Side-chain chemistry at a modelled nanobody interface with ParE

The surface that the nanobody covers on ParE, the toxin of an actinomycete type II toxin-antitoxin system (parDE), consists mainly of the N-terminal strand and one face of a nearby helix. All structures and binding outcomes described here are computational predictions, not measurements. Residues are numbered sequentially along each chain, so nanobody positions follow no antibody numbering scheme.

Target sequence: MYTVGISKQVDEQIAALPAEALATFHEAIVFLQVAPWNGNPFVGERPDAPMRTQTFGDGGRGMVTYLIIEYRRLVEIIQVTWYG

Starting nanobody: EVQLVESGGGLVQAGDSLRLSCTASGRTLSNQPVAWFRQAPGKEREFVSVISQSSGNKDYADSVRGRFSISADSAKNTVYLQMNSLKPEDTAVYYCAVLVPLPPDEDGYFGIKDHWGQGTQVTVSS

Predicted structure:
Amino acid sequence: MYTVGISKQVDEQIAALPAEALATFHEAIVFLQVAPWNGNPFVGERPDAPMRTQTFGDGGRGMVTYLIIEYRRLVEIIQVTWYG
Amino acid sequence: EVQLVESGGGLVQAGDSLRLSCTASGRTLSNQPVAWFRQAPGKEREFVSVISQSSGNKDYADSVRGRFSISADSAKNTVYLQMNSLKPEDTAVYYCAVLVPLPPDEDGYFGIKDHWGQGTQVTVSS
Repeated sequence: MYTVGISKQVDEQIAALPAEALATFHEAIVFLQVAPWNGNPFVGERPDAPMRTQTFGDGGRGMVTYLIIEYRRLVEIIQVTWYG
Repeated sequence: EVQLVESGGGLVQAGDSLRLSCTASGRTLSNQPVAWFRQAPGKEREFVSVISQSSGNKDYADSVRGRFSISADSAKNTVYLQMNSLKPEDTAVYYCAVLVPLPPDEDGYFGIKDHWGQGTQVTVSS
């Protein structure tokens, strides 16, 4: 499984999530820990790109943008966005 | 304490189907993601499929997508893996796991508390 990390800036983005998004956000973290390559390529032009996105929340209103550092088995979350 | 028991493995021929079951006791599976992993001899354990019953979200490894299907029966506290069009490359011990997310530590890393079953052998002959 992969280790998932955040920066302090991302921590603030997570803290800003509405309460109803938290359960699905934590589910998205589990999915990243088991299969981070199943997310969408960030720009959609390179299917093997290590920068990817995964949606969460009802209607896909949440998005996690992340970078896969495969040789370290590490996922770095770059941004968490909620489209209210 | 959660106890996980896999069943339904066996010896089959290429092209056959099997359905694996993962049944829990001591806690309800519907509250946490449940995943299937497999380990072939001499290889690392690899992800096969994951389900979240609360959201209905599912995912699969590319090697099994379109052939395997994960599902759950909350009344039986059981998660299934339907394996169709089996290949010799699918030969492995299959494990189910409950994956409990942990909050990030002081360094900003998310942990996971995982609970594993004993595994069930699937052997696919050519």

Initially, the binder's CDR3 runs along target residues M1 to I6 and reaches across to the helix, while CDR2 meets target E27, F31 and N38. Each variant is built on, and compared with, the best design so far, called the baseline. Replacements are always in the binder, and they are carried forward only where stated.

The CDR3 replacement F110Y leaves the ranking essentially unchanged. F110 forms a backbone hydrogen bond with target V4 and packs against V4, I6, F25 and I29. Tyrosine keeps these contacts except that with F25, and its backbone bonds to target Q33. The site appears to tolerate a hydroxyl on the ring without rewarding it.

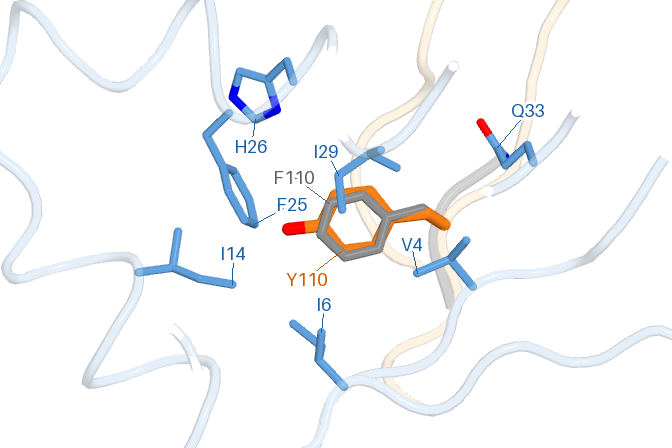
F110Y among target V4, I6, F25, I29 and Q33, with the old side chain gray, the new one orange and target residues blue. The close-ups each come from a single predicted structure, whose polar contacts are dashed; a bond that most other predictions lack is treated as absent in the text.

G108R, in the same loop, scores about level with the baseline. The backbone hydrogen bond to target I6 persists, and arginine adds packing on I6 and K8 and a salt bridge to D11. The cost of ordering a long, flexible side chain may cancel these gains.

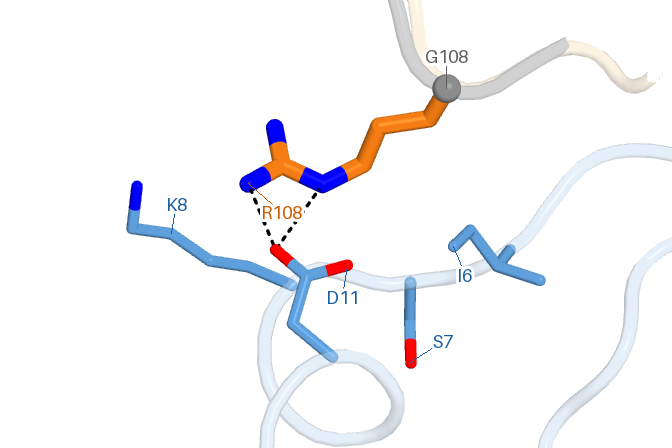
G108R beside target I6, S7, K8 and D11.

Combining V50I and S55N in CDR2 with F110L gives a poorer predicted binder. I50 touches target F31 as valine did. N55 trades a hydrogen bond to target E27 for packing on T24, and binder N57 also loses its bond to E27, although S54 gains one. L110 holds on to target V4 and gains a backbone bond to Q33, but no longer reaches I6, F25 or I29. Thinner hydrophobic packing is a plausible cause, though no replacement can be blamed individually.

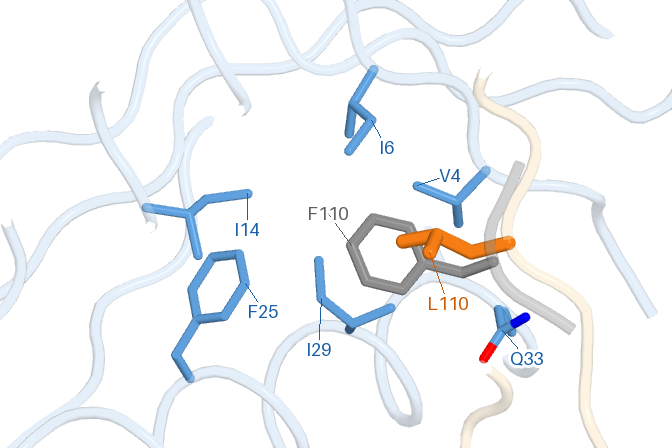
F110L with target V4, I6, F25, I29 and Q33.

S52H, in CDR2, ranks far lower. The serine hydrogen-bonds to target E27 and lies against E27 and F31, whereas histidine yields no reliable model of the complex. The imidazole may fit poorly between the carboxylate and the aromatic ring, but there are no trustworthy new contacts to confirm this.

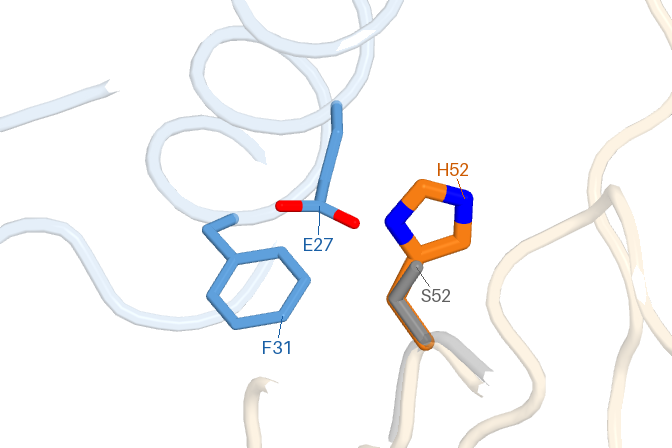
S52H laid onto the earlier design's pose, near target E27 and F31.

G108F is predicted to impair binding severely. Phenylalanine retains glycine's backbone bond to target I6 and packs on I6, K8 and D11, but the binder shifts on the target. Since arginine is tolerated here, size alone is an unlikely explanation. A rigid, nonpolar ring probably suits these charged neighbours less well than a flexible chain that can pair with D11.

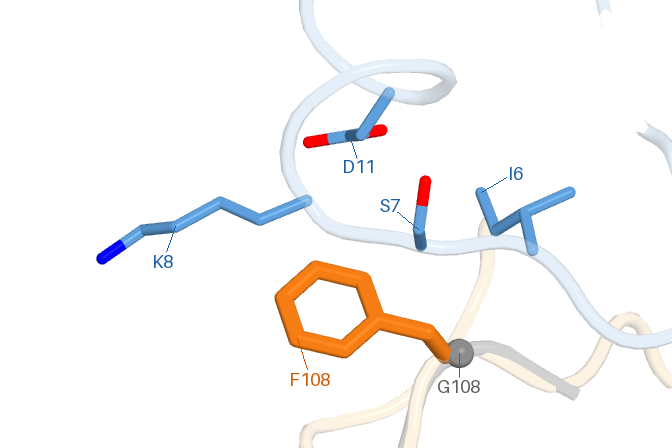
G108F next to target I6, S7, K8 and D11.

With N57H in CDR2, predicted binding hardly changes. Histidine preserves the packing on target F31 but gives up asparagine's hydrogen bond to E27. Binder S54 picks up a bond to that glutamate, which may compensate.

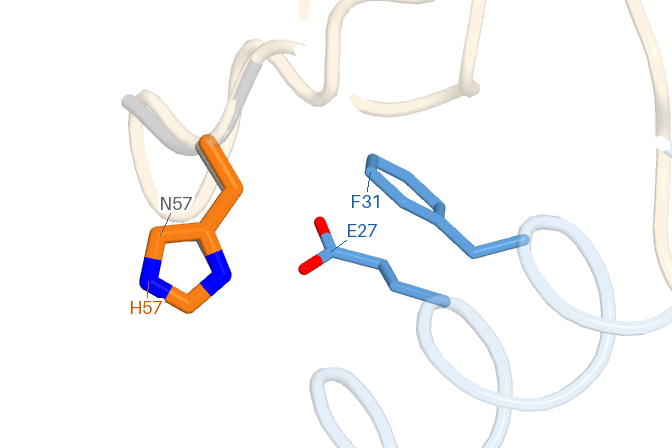
N57H with target E27 and F31.

The CDR3 replacement L99W scores far below the baseline. Leucine rests on target M1 and V30, and with tryptophan the binder cannot be placed with confidence. The broad indole may be too much for a space that suits an aliphatic side chain.

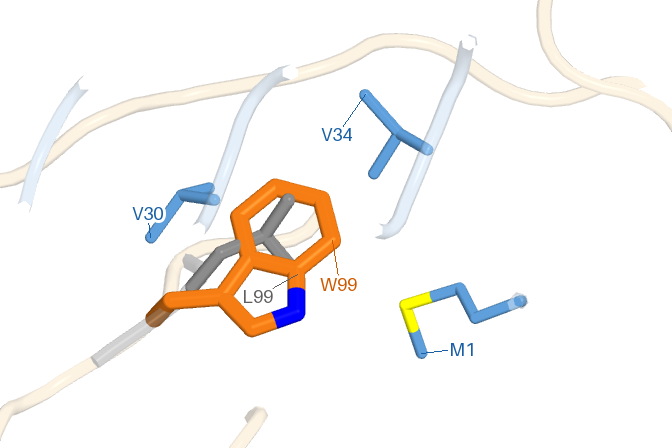
L99W superimposed on the earlier design's pose, with target M1, V30 and V34.

N57M, F110V and G111D together are expected to reduce affinity. M57 stays on target F31 but loses the bond to E27. V110 keeps V4 and I6 and bonds to Q33 through its backbone, but falls short of F25 and I29. D111 only grazes target T3 and Q33. Elsewhere, binder P104 and D114 lose their packing on target I6 and M1. The effects cannot be separated, although this is again a lower-ranking variant without a ring at position 110.

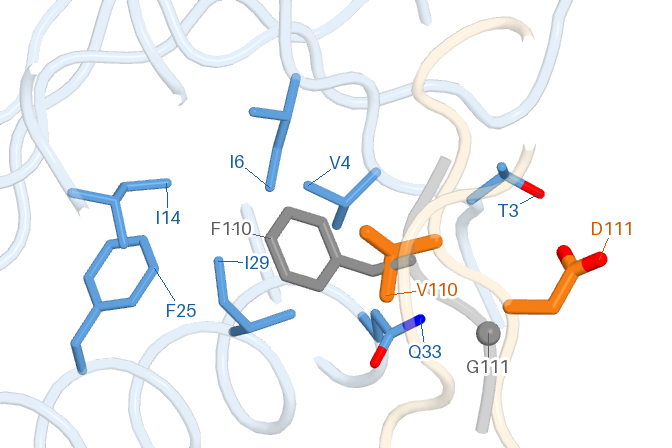
F110V and G111D among target T3, V4, I6, F25, I29 and Q33.

Y109N, also in CDR3, is a much poorer predicted binder. Tyrosine covers target T3, G5 and L74, and asparagine leaves no dependable binding arrangement. Because G5 has no side chain, it presumably offers a flat patch that a ring can cover and a short amide cannot.

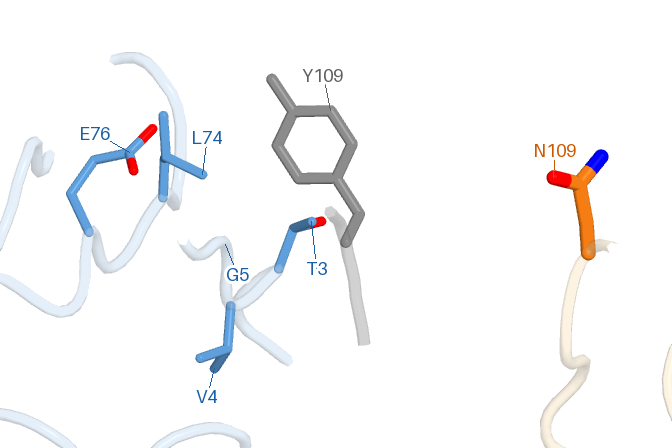
Y109N laid onto the earlier design's pose, near target T3, G5 and L74.

S52V ranks lower than the baseline by a large margin. The complex becomes too uncertain to show what replaces serine's contacts with target E27 and F31. Valine cannot form a side-chain hydrogen bond and branches close to the backbone, either of which could matter.

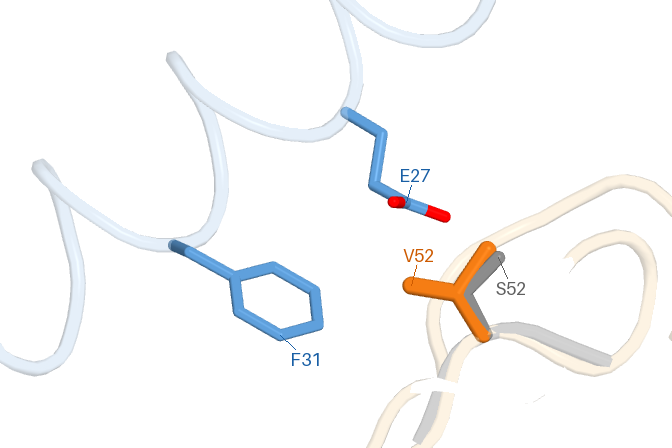
S52V superimposed on the earlier design's pose, beside target E27 and F31.

P101S, in CDR3, is predicted to improve binding. Proline packs on target H26 and V30, and serine on H26 and I29. Changes spread beyond the loop: binder P33 and S54 engage target E27 and D59 touches A35, while binder F37, N57 and Y60 lose contacts with V34, E27 and N38, respectively. These exchanges do not clearly explain the gain, but removing proline's backbone constraint may let the loop settle better. This variant becomes the baseline.

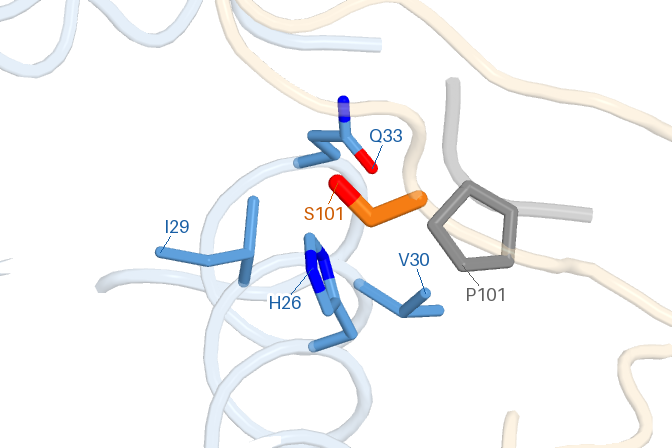
P101S against target H26, I29, V30 and Q33.

The CDR2 replacement K58T neither raises nor lowers the ranking appreciably. Lysine only brushes target F31 and N38, and threonine only F31, so the position seems peripheral. Binder F110 also loses a contact with target I77, at no evident cost.

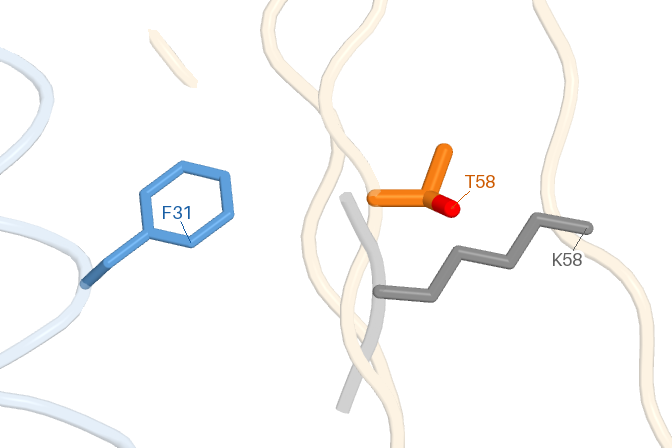
K58T near target F31.

L99H is expected to reduce affinity sharply. In this baseline leucine packs on target V30, and histidine leaves no credible model of the complex. As both rings tried here fare badly, the site probably favors leucine's shape and nonpolar character.

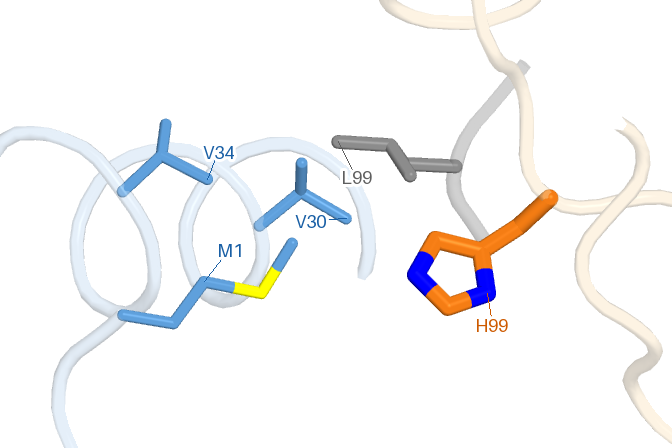
L99H laid onto the earlier design's pose, with target M1, V30 and V34.

S52Y scores above the baseline. Tyrosine gives up serine's hydrogen bond to target E27, but packs across E27, V30 and F31 and bonds to the F31 backbone. Binder Q53 and S54 now address E27 through their backbones, while P33 loses its packing on E27 and V50 its packing on F31 and V34. Tyrosine may provide a combination of reach and flat surface that histidine and valine lack, although those were tested before P101S. The replacement is carried forward.

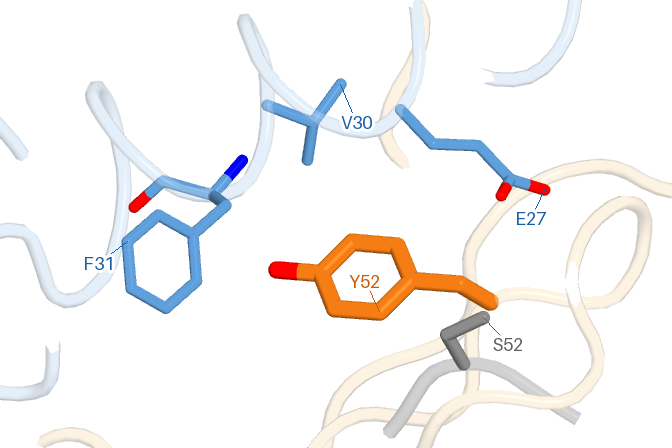
S52Y with target E27, V30 and F31.

D59F, in CDR2, ranks far lower than this new baseline. Aspartate packs on and hydrogen-bonds to target N38, whereas phenylalanine leaves N38 for F31. Binder Y52 loses its own packing on F31, and the backbone bonds from Q53 and S54 to target E27 disappear. New contacts, including a salt bridge between binder E44 and target R73, do not make up the difference. The ring seems both to remove a polar anchor and to compete with Y52.

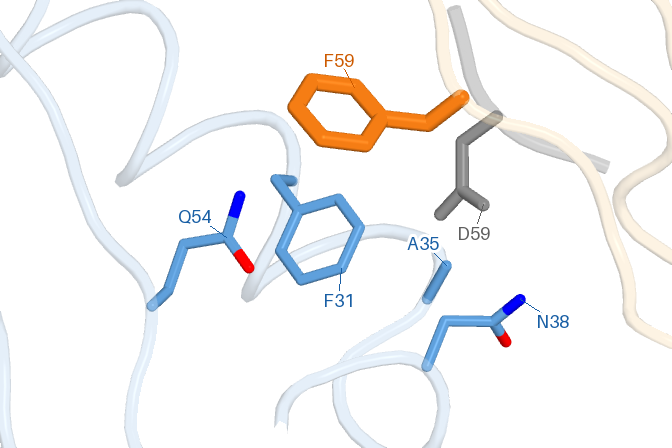
D59F among target F31, A35, N38 and Q54.

T28S and P33I in CDR1, together with N57R, give a better predicted binder. Position 28 has no persistent target contact before or after. I33 keeps proline's packing on target V30 and extends it to E27. N57 has no stable partner in this baseline, but the longer arginine hydrogen-bonds to target T55, including its backbone. Either new interaction could contribute, and the credit cannot be divided. All three replacements enter the baseline.

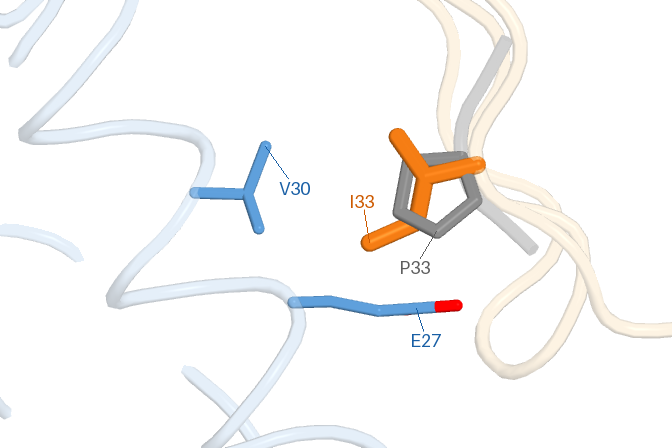
P33I beside target E27 and V30.

S101L scores much the same as the baseline. Serine now touches target I29, and leucine extends this to H26 and V30. However, binder G111 loses its backbone bond to target Q33, and I112 and W116 lose contact with M1. Packing gained on the helix may be offset by these losses, and serine stays.

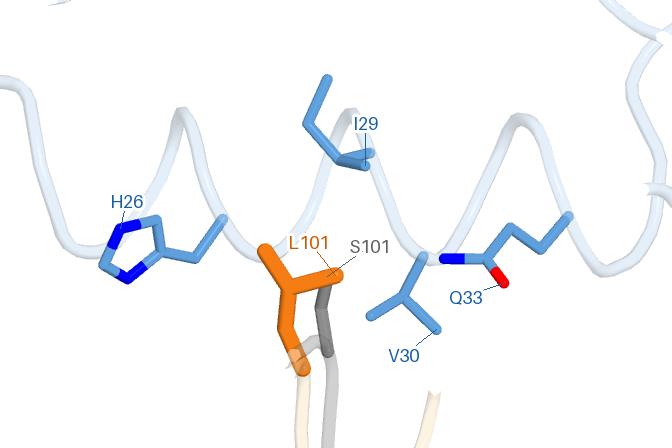
S101L against target H26, I29, V30 and Q33.

The best design overall carries T28S, P33I, S52Y, N57R and P101S. It ranks far higher than the starting nanobody, and its interface is modelled with confidence.

Final nanobody: EVQLVESGGGLVQAGDSLRLSCTASGRSLSNQIVAWFRQAPGKEREFVSVIYQSSGRKDYADSVRGRFSISADSAKNTVYLQMNSLKPEDTAVYYCAVLVSLPPDEDGYFGIKDHWGQGTQVTVSS

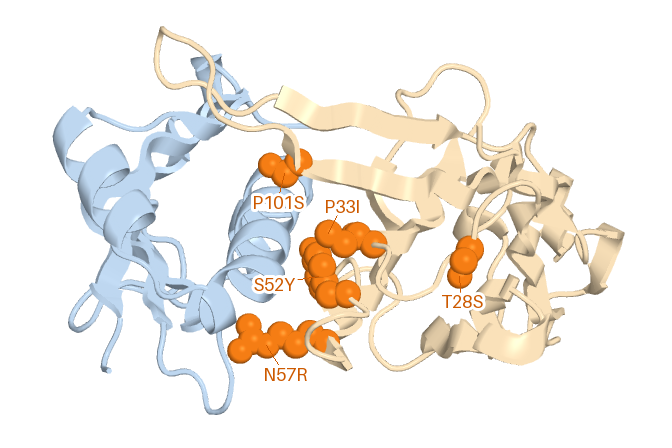
The whole final complex, with the target pale blue, the binder pale orange and side chains that differ from the start as orange spheres.

Along the target's N-terminal strand, the predictions favor a CDR3 that pairs its backbone with V4 and I6 through binder positions 110 and 108. They favor tyrosine at 109 over target T3 and G5, and an aromatic ring at 110 against V4, I6 and I29, although smaller residues at 110 were tested only in combinations. Position 108 accepts glycine or arginine.

On the helix, the predictions favor leucine at binder position 99 against target V30, serine or leucine in place of proline at 101, and tyrosine at 52 across target E27, V30 and F31. Binder residues 53 to 55 supply hydrogen bonds to E27, and aspartate at 59 pairs with target N38. Isoleucine at 33 and arginine at 57 are supported only as part of a group. The replacements that the predictions most disfavor are histidine or valine at 52, tryptophan or histidine at 99, phenylalanine at 59 or 108, and asparagine at 109.